# Minibinder replacements against archease

The target is the protein archease from a Candidatus Diapherotrites archaeon.

Target sequence: MGVVMSYELFEHRADIGVRGKGKTCEQAFEECAKAMFSAMVDVERVAPKKKVQFDAHASDLEALLPEFLNNLLYVRDVQGMVFSRFEVKDLRQGPGQWGLKASAWGEKFDPNRHEPKTEVKAATFYQLSVRKTPQGFVAECVVDV

Starting binder: QNISVYVDDDDDDDDDDDDKDIKFVLMAMKLFKENKDYFLELLKKEYGGGISDAELKNLYHKYVRKMLKKLFKIYKENQ

Here is the predicted structure of the unmutated complex.
Amino acid sequence: MGVVMSYELFEHRADIGVRGKGKTCEQAFEECAKAMFSAMVDVERVAPKKKVQFDAHASDLEALLPEFLNNLLYVRDVQGMVFSRFEVKDLRQGPGQWGLKASAWGEKFDPNRHEPKTEVKAATFYQLSVRKTPQGFVAECVVDV
Amino acid sequence: QNISVYVDDDDDDDDDDDDKDIKFVLMAMKLFKENKDYFLELLKKEYGGGISDAELKNLYHKYVRKMLKKLFKIYKENQ
Repeated sequence: MGVVMSYELFEHRADIGVRGKGKTCEQAFEECAKAMFSAMVDVERVAPKKKVQFDAHASDLEALLPEFLNNLLYVRDVQGMVFSRFEVKDLRQGPGQWGLKASAWGEKFDPNRHEPKTEVKAATFYQLSVRKTPQGFVAECVVDV
Repeated sequence: QNISVYVDDDDDDDDDDDDKDIKFVLMAMKLFKENKDYFLELLKKEYGGGISDAELKNLYHKYVRKMLKKLFKIYKENQ
């Protein structure tokens, strides 16, 4: 009776990195959100008709990015919406935590008009970075597809 | 934590129902945010030792996504 040795390949979807850049950290977050939705739809075909607003909080600046992105995905999931315009305000350290105020504009998803691409299931903490550079700010993470 | 629902209407009569639905979702999201430590501890107990902080945080977001879908389904069934 021989020793059973085995290996296997798992089906793997290529995950996607999303990165935003701007003169402010708020702008880098906004661009990161646009990158994430551009992976899912043709954002230029999404009319910025309806606005939603929410706050996000996290223990540190870097953790605030996936919190912000995942709240957008929660609204997409439940309301069937996609977004094309984003605004981040009041990104700051408060007592014991970091916070921001977010707005997003979009409409109900229409697969015939919005040109669907890849579903993003979650923004993750993998390769998460929020950093200041000589040109401004960069915000990035891996999103699970 | 203040959650505001603000919807710019472009003459679509369906928007009143969408506004109520969006408000419900944002309030449910606030519930999870206000009780984040409780839900993290619940998940930590369920999945046991050895889970990293990053894995726990990723798991939390998957959990919230699942729970929001369930809560919204219940909400729609009781309208």

All structures here are modeled, and every effect on binding is a prediction, not a measurement.

## L26R

Binder Leu26, in helix 1, grazes target Gln53, Phe54 and Val75. Given arginine here, the model expects greatly diminished binding, so the starting design remains the baseline. The mutant cannot be placed reliably on the target, perhaps because a long, charged side chain fits poorly in this partly nonpolar spot.

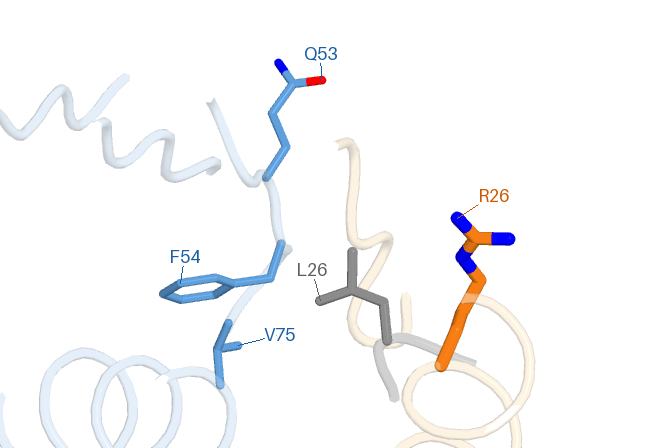
L26R beside target Gln53, Phe54 and Val75, with the old side chain gray, the new one orange and target residues blue. Throughout, dashed lines are the polar contacts of just the one model drawn; only those that persist from model to model count as bonds in the text.

## M67E

Binder Met67, in helix 2, has no lasting contact with the target. The predicted change with glutamate is an increase in binding, and M67E joins the baseline. Glu67 also stays off the target, so contacts do not explain the gain.

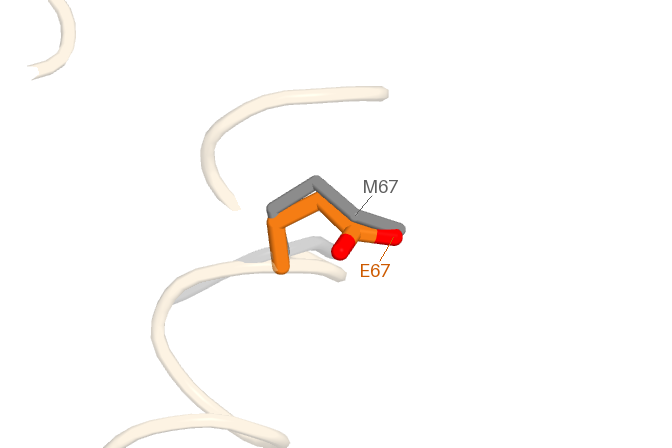
M67E, with no target residue near enough to show.

## K30M

Binder Lys30, in helix 1, has no regular partner on the target. The methionine mutant is predicted to bind worse and is dropped. Met30 finds no partner either. Losing a charge or exposing a greasy side chain may matter, but the contacts offer no explanation.

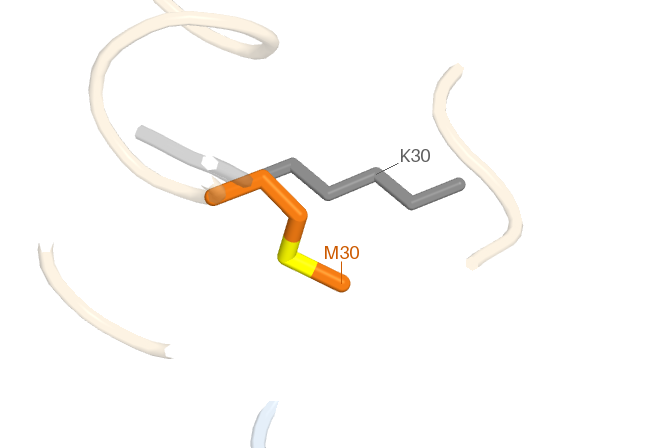
K30M, with no target residue in drawing range.

## D8S

Binder Asp8 lies in the loop before helix 1 and makes no consistent target contact. With serine, binding is expected to be essentially unaltered, and the baseline stands. Ser8 hydrogen-bonds to the backbone of target Lys49, but a bond from a presumably flexible loop may be worth little.

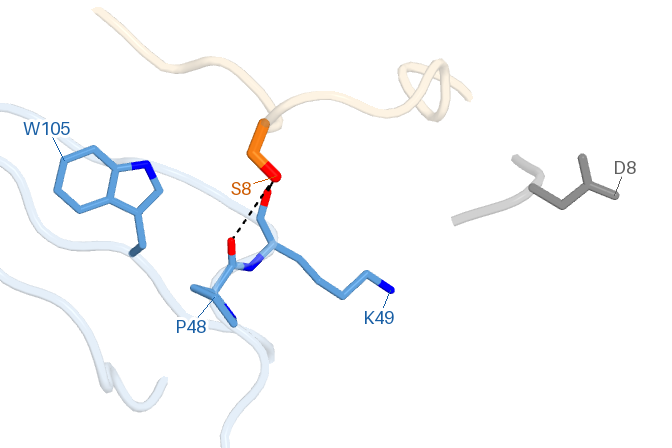
D8S near target Pro48, Lys49 and Trp105, with the old binder overlaid on the new pose.

## V64F

Binder Val64, in helix 2, rests against target Tyr74. The computed effect of phenylalanine is a decrease in binding, so valine stays.

Phe64 still meets Tyr74. Binder Arg65 gains contact with target Lys121 and binder Leu68 with target Val78, while the salt bridge to target Lys50 passes from binder Asp19 to Asp18. The larger ring may nudge the helices into a poorer overall fit despite the added contacts.

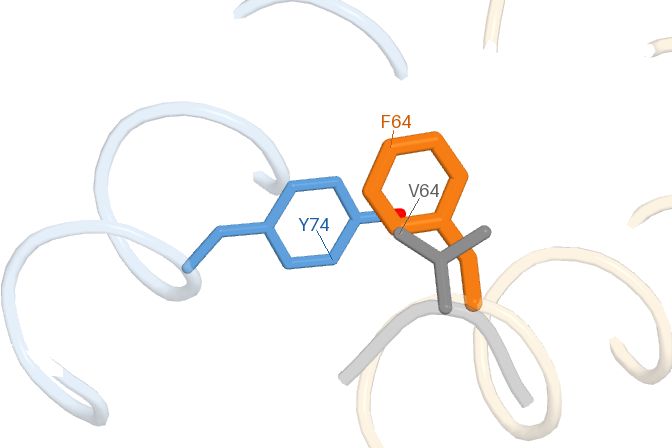
V64F beside target Tyr74.

## K33Q

In the baseline, binder Lys33 in helix 1 only brushes target Asp55 and His57. The glutamine mutant is a keeper: it is predicted to bind far better and becomes the baseline.

Gln33 hydrogen-bonds to the backbone of target Asp55 and His57 and lies against Ala56. A neutral amide suits the exposed backbone of a strand, although this mutant alone cannot separate the value of those bonds from that of removing lysine.

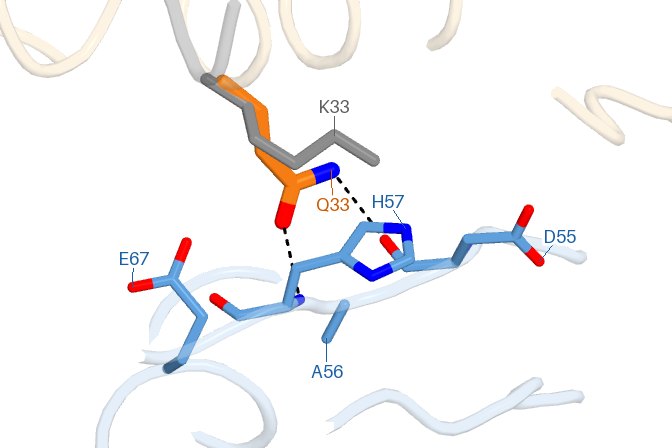
K33Q with target Asp55, Ala56, His57 and Glu67.

## I22H

Binder Ile22, in helix 1, sits against target Lys50 and Gln79. Given histidine, the model expects diminished binding, and isoleucine is retained.

His22 touches target Val52, Val75 and Gln79 and hydrogen-bonds to Gln79 and the Gln53 backbone. Binder Leu26 now reaches target Phe54, but binder Gln33 loses its bond to target Asp55. Burying a polar ring beside valines may cost more than the new bonds repay.

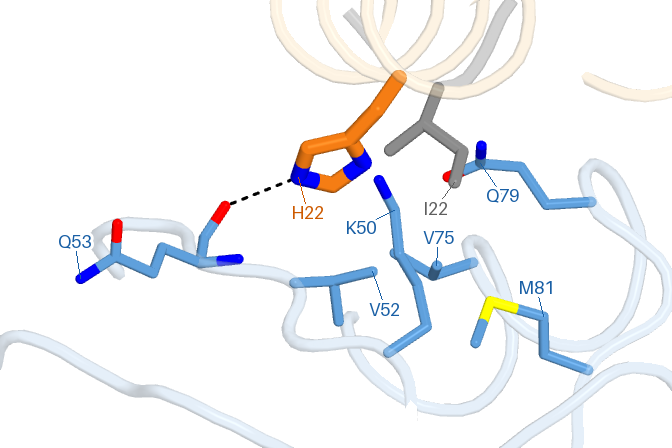
I22H among target Lys50, Val52, Gln53, Val75, Gln79 and Met81.

## L26R again

In the current baseline, binder Leu26 lightly touches target Val52, Gln53, Phe54 and Val75. The predicted change with arginine is a decrease in binding, so leucine stays.

This time Arg26 settles against target Gln53 and hydrogen-bonds to it, while binder Ile22 loses contact with target Lys50. Making room for arginine probably disturbs the neighboring packing.

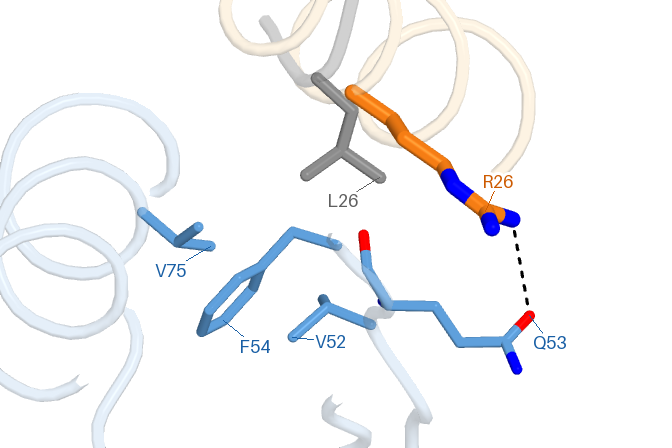
L26R beside target Val52, Gln53, Phe54 and Val75.

## V7I

Binder Val7, in the loop, leans on target Lys50. The isoleucine mutant shows no clear predicted gain or loss and is not adopted. Ile7 keeps no stable target contact, which suggests that the valine's contact contributes little.

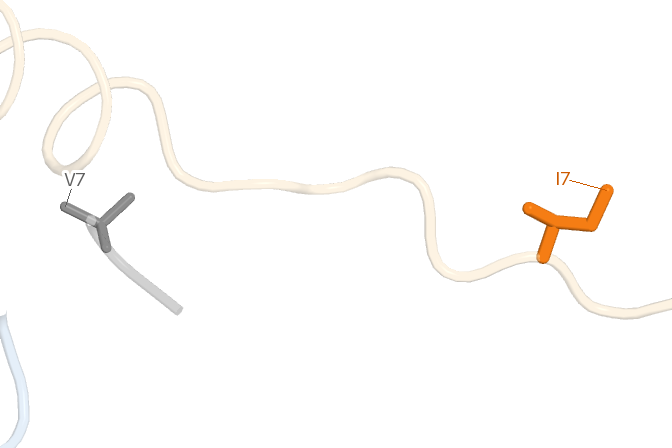
V7I with the old binder overlaid on the new pose and no target residue close enough to draw.

## Q33A

Binder Gln33 bonds to the backbone of target Asp55 and His57 and touches Ala56. With alanine, binding is expected to be about the same, and the baseline keeps glutamine.

Ala33 makes none of those contacts. The large predicted gain from K33Q therefore probably comes mostly from removing lysine, whose charge or length may be unwelcome here, rather than from glutamine's hydrogen bonds.

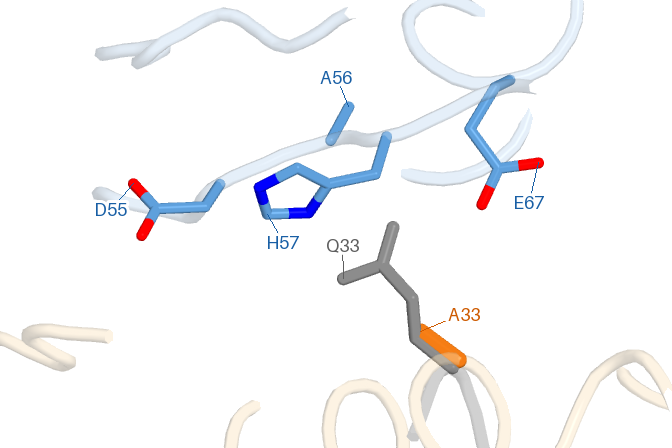
Q33A with target Asp55, Ala56, His57 and Glu67.

## F72Y

Binder Phe72, in helix 2, covers target Val78 and Gln79. The computed change in binding with tyrosine is negligible, so phenylalanine remains.

Tyr72 preserves the packing and adds a hydrogen bond to target Gln79. Target His57 also gains a hydrogen bond from binder Gln1 and packing from binder Gln33. The new bonds may simply replace ones otherwise made with water.

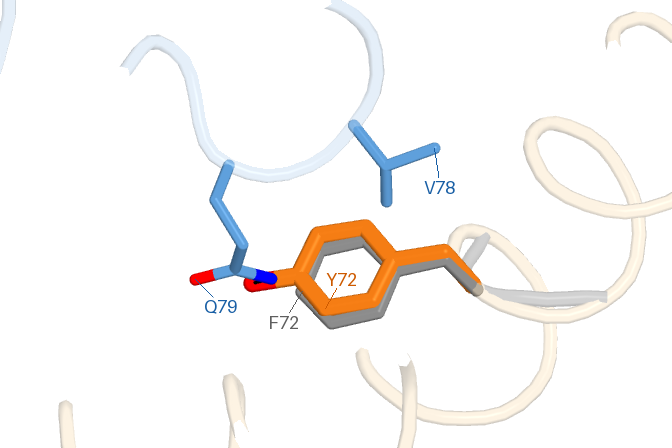
F72Y against target Val78 and Gln79.

## N2Y

Binder Asn2, in the loop, makes a backbone hydrogen bond to target Asp55. The tyrosine mutant is predicted to bind about as well and is set aside. Tyr2 has no persistent target contact, so that bond appears dispensable.

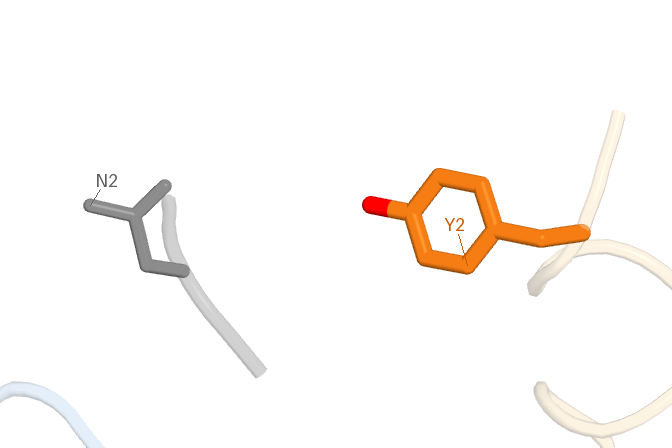
N2Y with the old binder superposed on the new pose and no target residue in drawing range.

## D8E

Binder Asp8 still lacks a consistent target partner. Given the longer glutamate, the model expects essentially unaltered binding, and the baseline stands. Glu8 hydrogen-bonds to target Trp105. As with serine, tethering the loop may cost about as much as the bond returns.

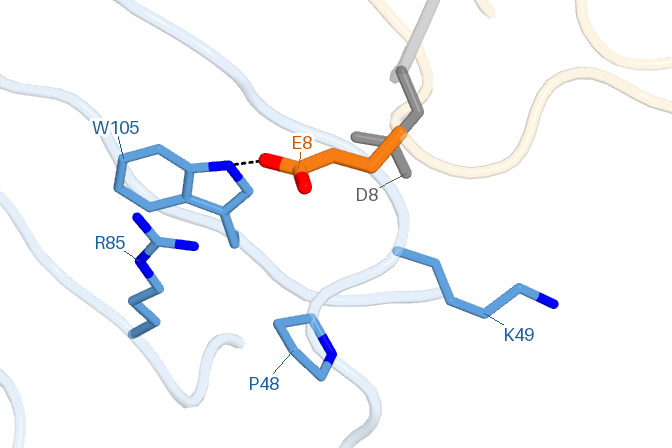
D8E near target Pro48, Lys49, Arg85 and Trp105.

## V7H

Binder Val7, which touches target Lys50, is replaced by histidine. No appreciable change in binding is predicted, and valine stays. Like isoleucine, histidine gives up the contact, again suggesting that this position matters little.

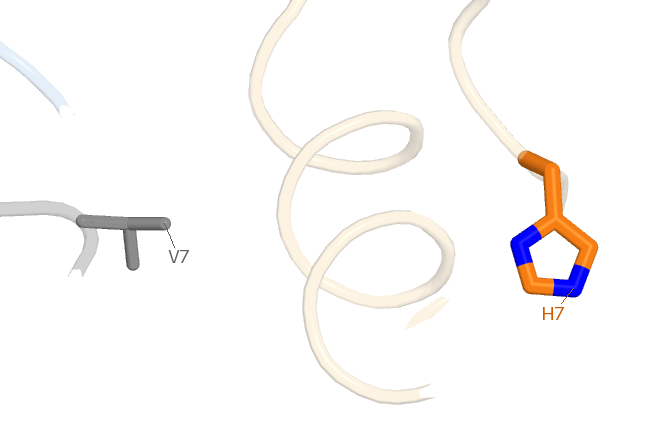
V7H with the old binder overlaid on the new pose and no target residue near enough to show.

## L26F

Binder Leu26 skims target Val52, Gln53, Phe54 and Val75. The phenylalanine mutant is predicted to bind far worse and is dropped.

Phe26 finds no stable contact. Binder Ile22 and Val25 lose their packing against target Lys50 and Gln79, respectively, and binder Gln33 loses its bond to target Asp55. Since both a charged and a nonpolar replacement fare badly, bulk is the likely shared problem.

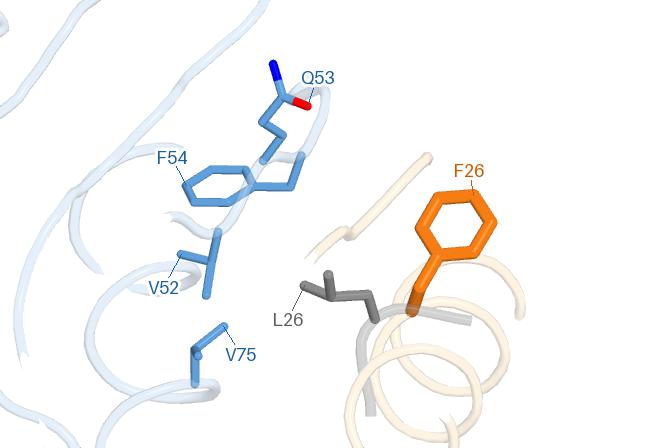
L26F beside target Val52, Gln53, Phe54 and Val75.

## V25T

Binder Val25, in helix 1, nestles against target Val78 and Gln79. Given threonine, the model expects improved binding, and V25T joins the baseline.

Thr25 keeps that packing and hydrogen-bonds to target Gln79, which also gains a backbone hydrogen bond from binder Asp21. Threonine probably helps because it offers a hydroxyl while preserving valine's size and branched shape.

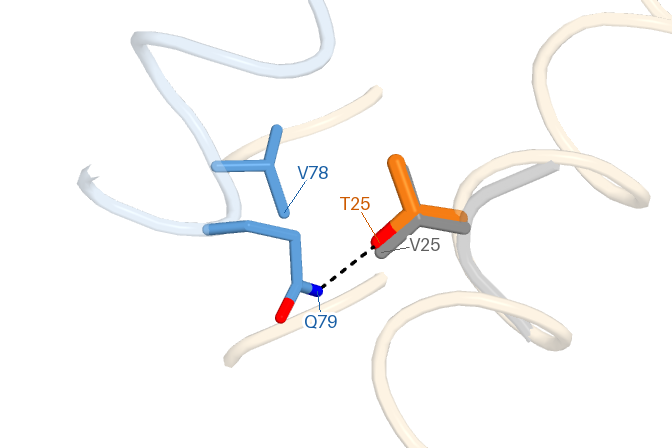
V25T against target Val78 and Gln79.

## The resulting design

The best design is V25T/K33Q/M67E, predicted to bind far better than the start, with a confidently modeled interface.

Final binder: QNISVYVDDDDDDDDDDDDKDIKFTLMAMKLFQENKDYFLELLKKEYGGGISDAELKNLYHKYVRKELKKLFKIYKENQ

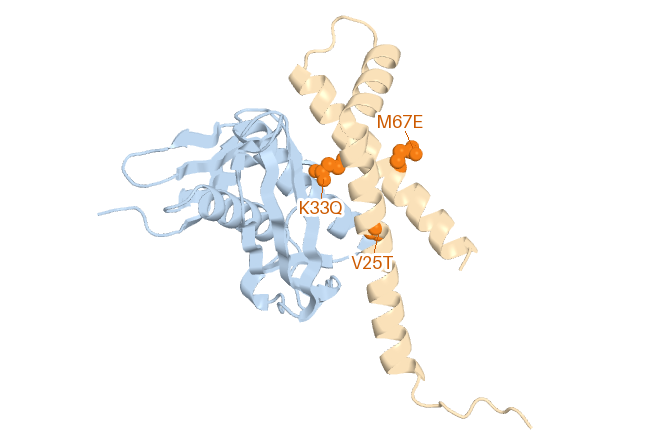
The final complex, with the target pale blue, the binder pale orange and the V25T/K33Q/M67E side chains as orange spheres.

## What this target wants from a binder

The predictions favor two helices that lay nonpolar side chains around target Tyr74, Val75, Val78 and Gln79. Binder Ile22, Met29, Val64, Leu68 and Phe72 supply this packing. Moderate aliphatic residues are preferred at binder positions 22, 26 and 64, and either phenylalanine or tyrosine serves at 72. Position 25 favors a small, branched side chain that can hydrogen-bond to target Gln79, and position 33 favors neutral glutamine or alanine. Binder Lys30 and Glu67 are each preferred over methionine, for reasons the contacts do not reveal.

Polar contacts extend the modeled interface, though no replacement tests them. Binder Lys36 pairs with target Glu67, and binder Arg65 with target Asp77 and Glu119. Binder Asn58 hydrogen-bonds to the target loop at Phe125 and Tyr126, and binder His61 to target Asn70 and Tyr74.

The predictions argue against extra bulk at binder positions 26 and 64, histidine at 22 and lysine at 33. They are indifferent to the loop replacements tried at 2, 7 and 8, and they often give no reward for an added hydrogen bond alone.